Side-chain replacements in a minibinder against a Eubacteriales helix-turn-helix domain

Target sequence: MKTEKKEINIQIGKRLQTARENSGYTQEVFAETLDVGVEHYRKIESGVYGLQPEKMLILYEKYRIEPTYLVTGDTNHKVDIELFLANCSREERDAFIDRMLAYMRKLMTGR

Starting sequence of the 69-residue binder: SEKEREIRRLERILDALKGDLKSVVDEYERRKAAGELSDKEEIRYIATGFNISKKMPDIMRQIKEVEAQ

Structure prediction before any mutation:
């Protein structure tokens, strides 16, 4: 249990680092985007801290980094967002849904 | 002109997506408020809305690109 949680955080952090480096942005820029300190952000990339699902949505909104890529590593986008949400805790899922609804409402008014 | 016709084509596609997204979100919120949704149904609505929403930014970008020509 404890080892499995650490390993998934390490994998998510590594994928986040890869996505950030591919985008050409620094850790400082991503920390600012996520509204965390840069040392906190570095712990997310190293896997010491987890990346919360609602923060994954912030990265999707700004940089188009897919939450399903971060969680699973699947670059073919075959993983269904439905499966992703089903595997979230209730609290994580509720937070993601709240932010997703706000994003969807924003898109309905945009051009 | 060809430019104006392309913008109208893209706007029709975007408007249809906005309508689909609005319908999904409005129905979700109505049923959620009424206490009618299981966890699986809730997830299905949100997944549907997300998949619709994924199509929209590229169309918005294309409209701006054509307008700038």
């Amino acid at each position: 249990m404890k080892t499995e949680k650490k390993e998934i955080n390490i994998q998510i952090g590594k994928r986040l680092q890869t996505a950030r480096e591919n985008s050409g942005y620094t850790q400082e820029v991503f920390a600012e985007t996520l509204d965390v300190g840069v040392e906190h952000y570095r712990k997310i990339e190293s896997g010491v801290y987890g990346l919360q699902p609602e923060k994954m949505l912030i990265l999707y909104e700004k940089y188009r980094i897919e939450p399903t890529y971060l969680v699973t590593g699947d670059t073919n986008h075959k993983v269904d967002i439905e499966l992703f949400l089903a595997n979230c805790s209730r609290e994580e899922r509720d937070a993601f849904i709240d932010r997703m609804l706000a994003y969807m409402r924003k898109l309905m008014t945009g051009r | 002109s060809e430019k104006e016709r392309e913008i109208r084509r893209l706007e029709r596609i975007l408007d249809a997506l906005k309508g689909d997204l609005k319908s999904v979100v409005d129905e979700y919120e109505r049923r959620k408020a009424a206490g009618e949704l299981s966890d699986k149904e809730e997830i299905r609505y949100i997944a549907t809305g997300f998949n619709i929403s994924k199509k929209m930014p590229d169309i918005m970008r294309q409209i701006k690109e054509v307008e700038a020509q």

The site on this helix-turn-helix domain was largely helical, with a nonpolar stretch that included Ile81, Leu85, Ile97, Met100, Leu101, Met104, Leu107 and Met108. Charged target residues, among them Glu66, Glu82, Arg90, Arg93, Arg105 and Arg111, formed salt bridges with two helices of the binder. All structures and binding outcomes here were computed, with no affinity measurements behind them.

1. The first round applied V25L and M60L to the starting design. Binder Val25 had rested against target Leu101, Met104 and Met108, and binder Met60 against target Leu107 and Arg111. Predicted binding was essentially unchanged, so the start remained the current lead. The leucines gave up target Leu101 and Leu107, losses that new contacts elsewhere may have offset.

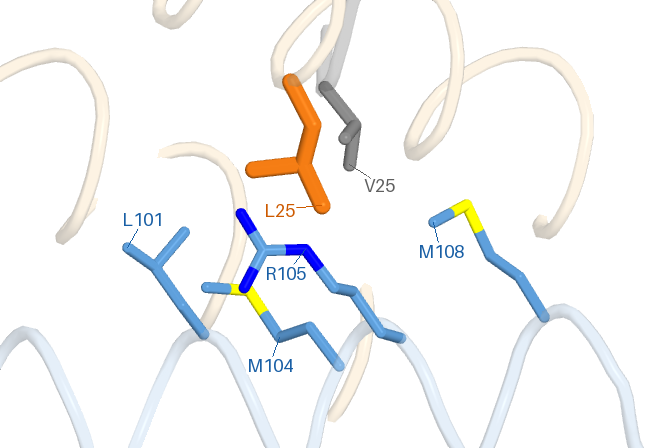
V25L, with the old side chain in gray, the new one in orange, and target Leu101, Met104 and Met108 in blue. In every panel, a dashed line is a polar contact in that particular model; the description keeps to bonds found in a majority of the models.

2. E42W came next, again with M60L. Binder Glu42 had touched target Ile97, close to the like charge of target Asp94. The pair was predicted to weaken binding and was dropped. The tryptophan reached target Leu85, Arg93 and Ile97, but binder Ile43, Arg44 and Ile46 each lost an interaction, suggesting that the bulky ring disturbed its neighbors.

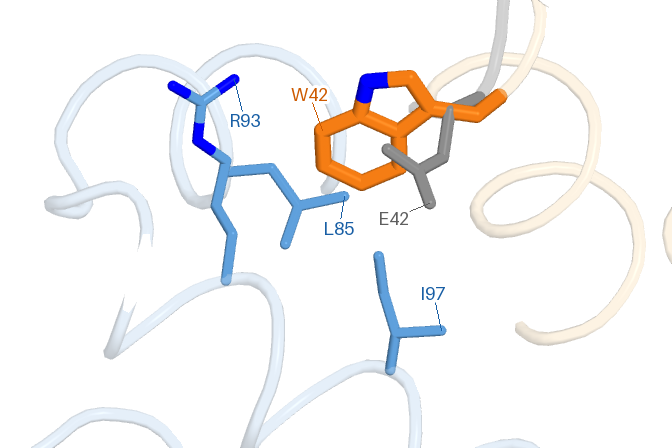
E42W beside target Leu85, Arg93 and Ile97.

3. L21F and D39Q altered a leucine lying on target Met104 and Met108 and an aspartate paired with target Arg90 and Arg93. Predicted binding was reduced, and neither was kept. The phenylalanine still met both methionines, while the glutamine hydrogen-bonded to Arg93 alone. Losing the salt bridges was a plausible cost, although the larger ring may have contributed.

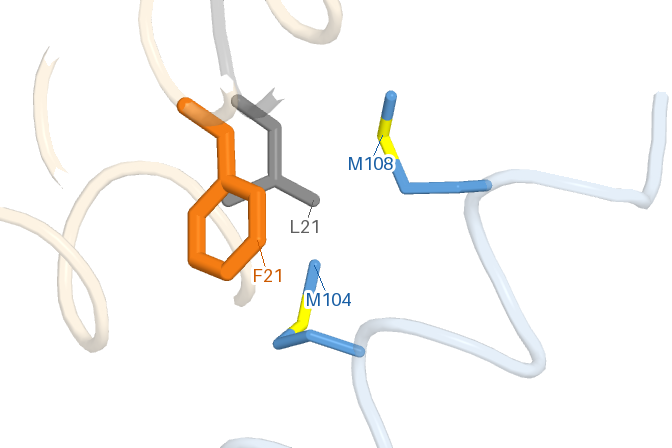
L21F with target Met104 and Met108.

4. R44A and E67D replaced the binder's salt-bridge partners for target Glu82 and Arg111, respectively. Predicted binding stayed about level, and the current lead stood. Both bridges disappeared, so they probably added little, as is common for ion pairs exposed to water.

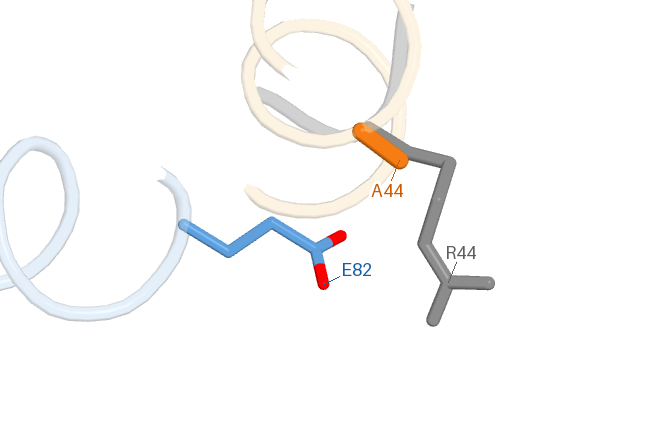
R44A next to target Glu82.

5. The single replacement I63L changed a residue that only grazed target Arg111. It made no real difference to predicted binding and was not adopted. Leucine remained just as peripheral.

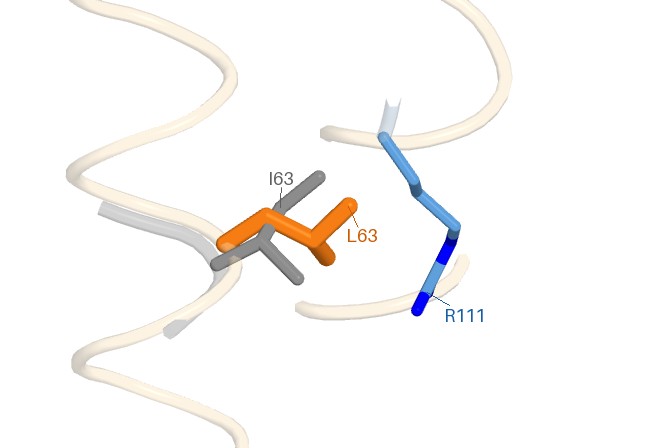
I63L near target Arg111.

6. E42Q was combined with F50Y. Binder Glu42 had sat by target Asp94 and Ile97, and binder Phe50 among target Tyr60, Ile81 and Met100. Together they were predicted to strengthen binding, and this design became the current lead. The tyrosine kept the ring's contacts and added a hydrogen bond to target Glu66, while the glutamine held Ile97 without a repelling charge. Binder Asn51 also gained a hydrogen bond to target Asp80. Either replacement, or both, could have supplied the benefit.

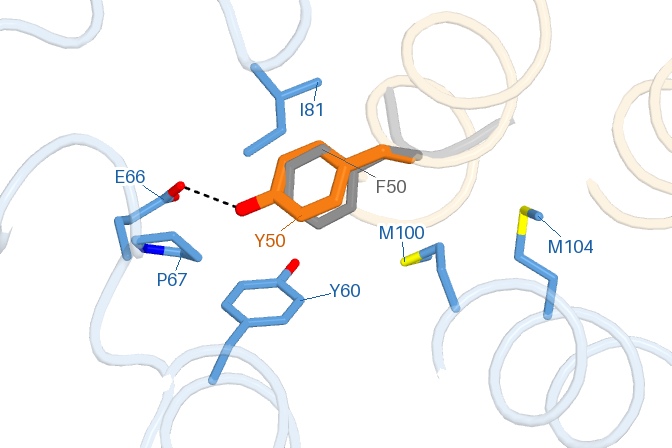
F50Y among target Tyr60, Glu66, Ile81 and Met100.

7. Y50F and M56A changed the tyrosine bonded to target Glu66 and a methionine touching target Leu107. Predicted binding fell sharply, and the pair was discarded. The Glu66 hydrogen bond vanished, and binder Lys18 lost target Met108 and Gly110, though the alanine still reached Leu107. The missing hydroxyl and the smaller nonpolar surface may both have mattered.

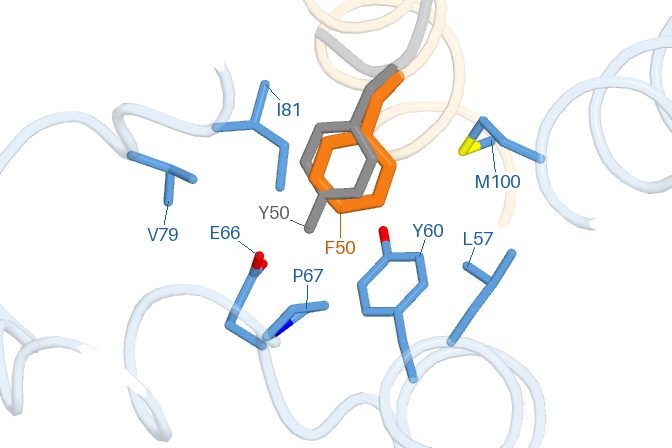
Y50F with target Tyr60, Glu66, Pro67, Ile81 and Met100.

8. In the round combining Q62K and I63L, the old glutamine had no lasting target contact and the isoleucine only brushed target Arg111. With predicted binding about the same, the current lead was retained. The lysine found no partner, and the leucine's closer contact with Arg111 apparently counted for little.

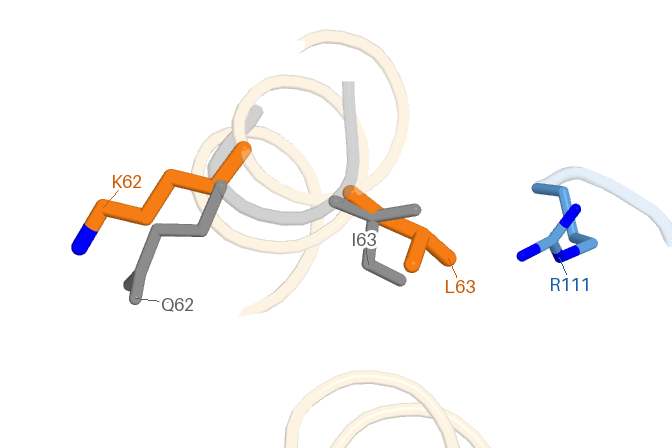
Q62K and I63L with target Arg111.

9. I63L was then tried alone on the current lead, where isoleucine still skimmed target Arg111. Predicted binding was again effectively unchanged, and the replacement was left out. Leucine scarcely met the arginine, consistent with a position at the margin of the interface.

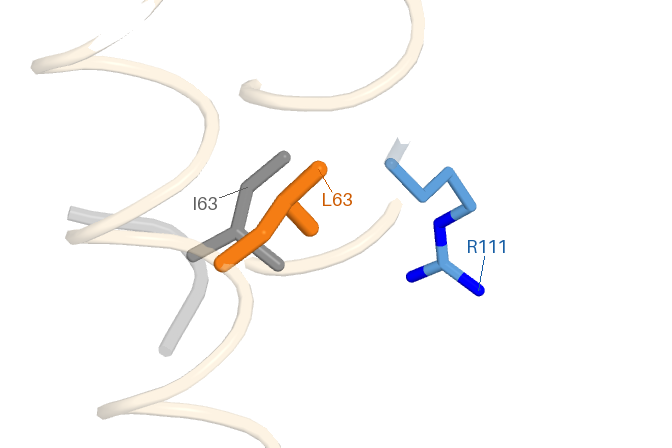
I63L alongside target Arg111.

10. S53N and K64R involved two lightly engaged binder residues: Ser53 near target Met100, Tyr103 and Leu107, and Lys64 near target Arg111. The combination reduced predicted binding and was set aside. The asparagine settled against Tyr103, the new arginine had no stable partner, and binder Ile46 lost target Met100. These small shifts did not clearly explain the result.

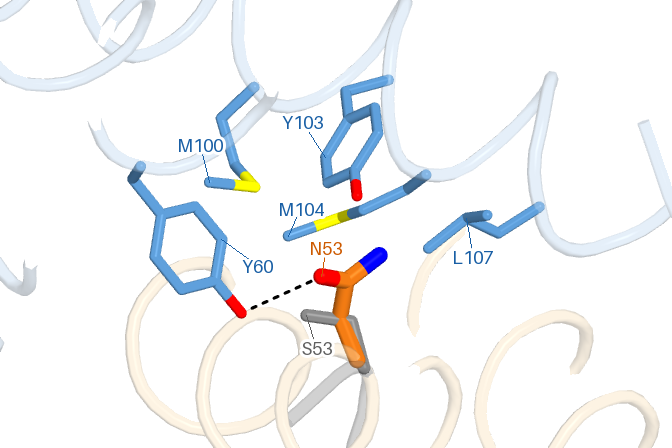
S53N amid target Met100, Tyr103 and Leu107.

11. G49Y and P57Q replaced a glycine that just reached target Met104 and a proline resting on target Arg64. They were predicted to weaken binding greatly and were not kept. The binder could no longer be placed reliably, leaving no contacts to interpret. A tyrosine might not have fitted where glycine had been, but that was conjecture.

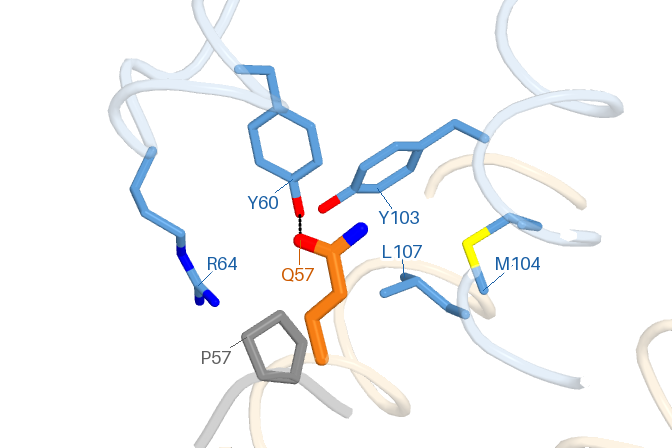
P57Q with target Tyr60, Arg64 and Leu107.

12. P57V and M60R changed that same proline and the methionine lying against target Leu107 and Arg111. A large drop in predicted binding ruled the pair out. The valine met target Tyr60 and Glu61, and the arginine formed a salt bridge with Glu61, but binder Ile43 and Ile46 lost target Ala86 and Leu85, respectively. Such distant losses suggested that the helix had shifted.

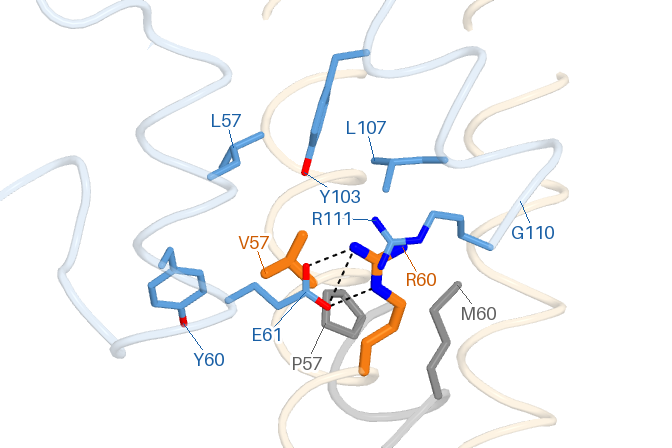
P57V and M60R near target Tyr60, Glu61, Leu107 and Arg111.

13. K40L was paired with M60H. Binder Lys40 had made no persistent contact, whereas binder Met60 lay on target Leu107 and Arg111. Predicted binding improved, and both entered the current lead. The leucine only brushed target Glu82, and the histidine target Arg111. Elsewhere, binder Leu21 gained target Leu107, binder Ile46 gained target Phe96, and binder Ser53 hydrogen-bonded to target Tyr60, while some other contacts lapsed. The benefit seemed indirect and could not be assigned to either replacement.

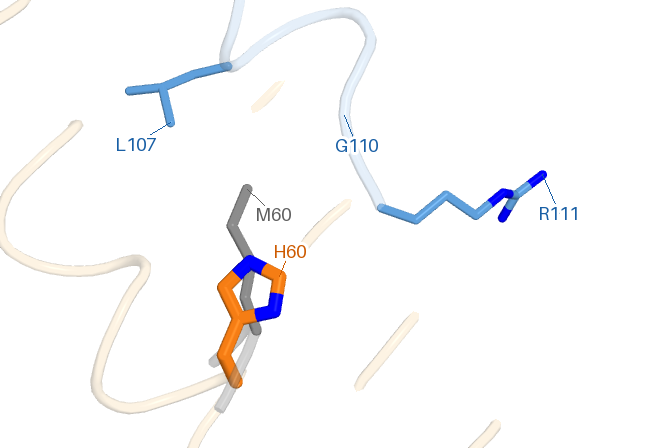
M60H beside target Leu107, Gly110 and Arg111.

14. M56W, made alone, enlarged a side chain touching target Leu107. It was predicted to strengthen binding and was carried forward. The tryptophan stayed on Leu107, binder Val25 regained target Met108, and binder Ser53 added a backbone hydrogen bond with target Arg64. The broad ring probably covered this nonpolar patch more fully, an idea consistent with the alanine result in round 7.

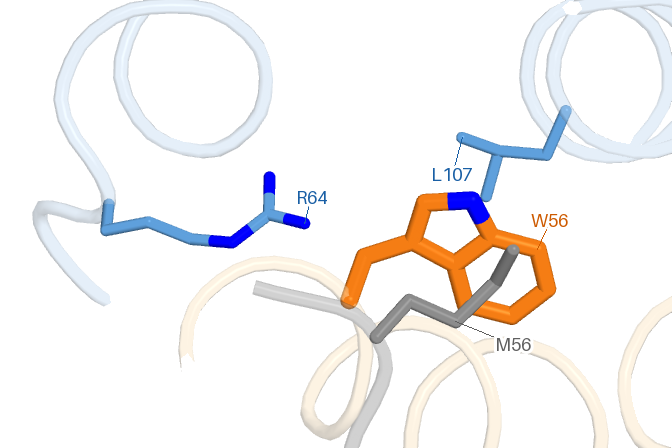
M56W with target Arg64 and Leu107.

15. L21K put lysine where leucine had nestled among target Met104, Leu107 and Met108. Predicted binding was severely reduced, so the leucine stayed. No dependable bound arrangement emerged, most likely because burying a charge among nonpolar side chains costs it the water that normally stabilizes it.

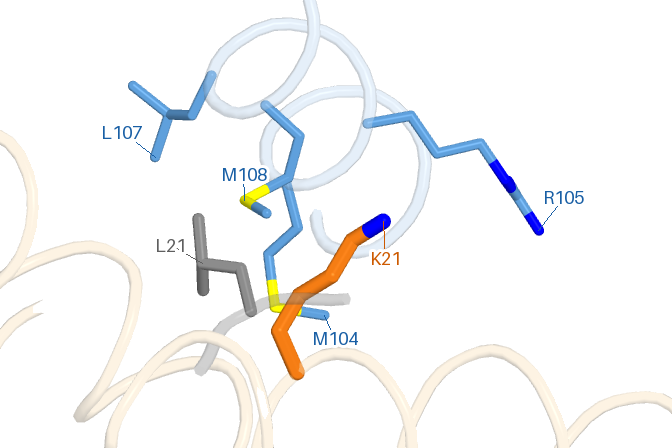
L21K among target Met104, Leu107 and Met108.

16. I46V accompanied Y50F. Binder Ile46 had spanned target Leu85, Phe96, Ile97, Met100 and Leu101, and binder Tyr50 had hydrogen-bonded to target Glu66. The pair was predicted to weaken binding substantially and was rejected. Valine retained only Ile97 and Met100. The tyrosine's hydrogen bond went, along with those of binder Ser53 and the salt bridge from binder Lys54 to Glu66. Thinner packing and a disrupted polar network were both plausible causes.

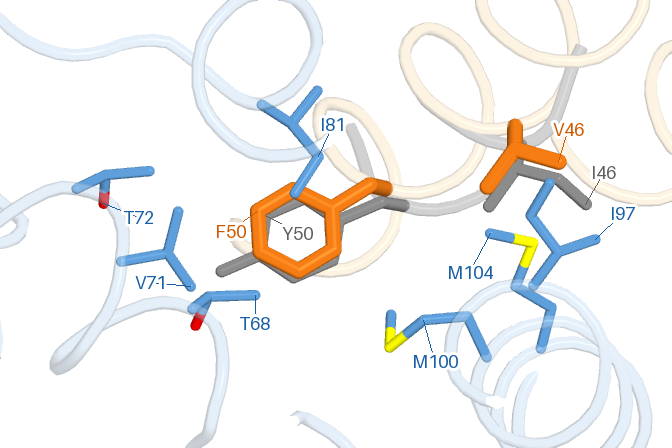
I46V and Y50F with target Thr68, Ile81, Ile97 and Met100.

The best design overall came from round 14 and carried K40L, E42Q, F50Y, M56W and M60H. Its predicted binding was much improved over the start, and its interface was modelled with confidence.

Final sequence: SEKEREIRRLERILDALKGDLKSVVDEYERRKAAGELSDLEQIRYIATGYNISKKWPDIHRQIKEVEAQ

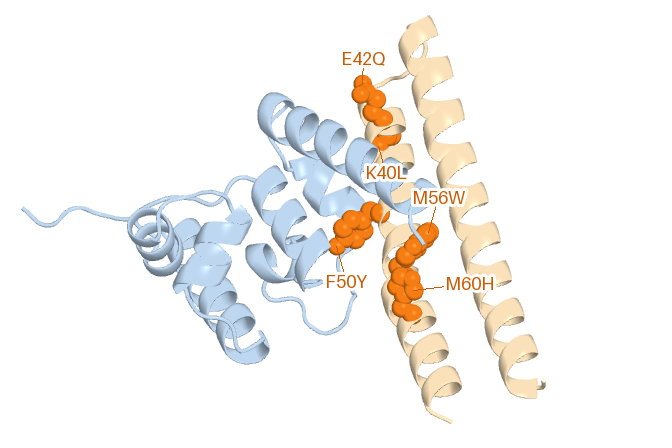
The final complex, with the target in pale blue, the binder in pale orange, and side chains that differ from the start as orange spheres.

For this target, the predictions favored a well-filled nonpolar interface: binder Leu21 and Val25 against target Met104 and Met108, binder Ile43 and Ile46 around target Leu85, and a large aromatic at binder position 56 over target Leu107. They also favored designs with binder Tyr50 hydrogen-bonded to target Glu66, neutral Gln42, and Leu40 with His60, although none of these was tested alone. Polar support came from binder Asp39 facing target Arg90 and Arg93, and from binder Ser53 and Lys54 near target Tyr60 and Glu66.

The clearest thing to avoid was lysine at binder position 21. Paired replacements also cautioned against shrinking binder residues 46 or 56, neutralizing Asp39, enlarging residues 42, 49 or 53, and replacing Pro57. The changes tried at binder positions 44, 62, 63 and 67 left predicted binding about where it was.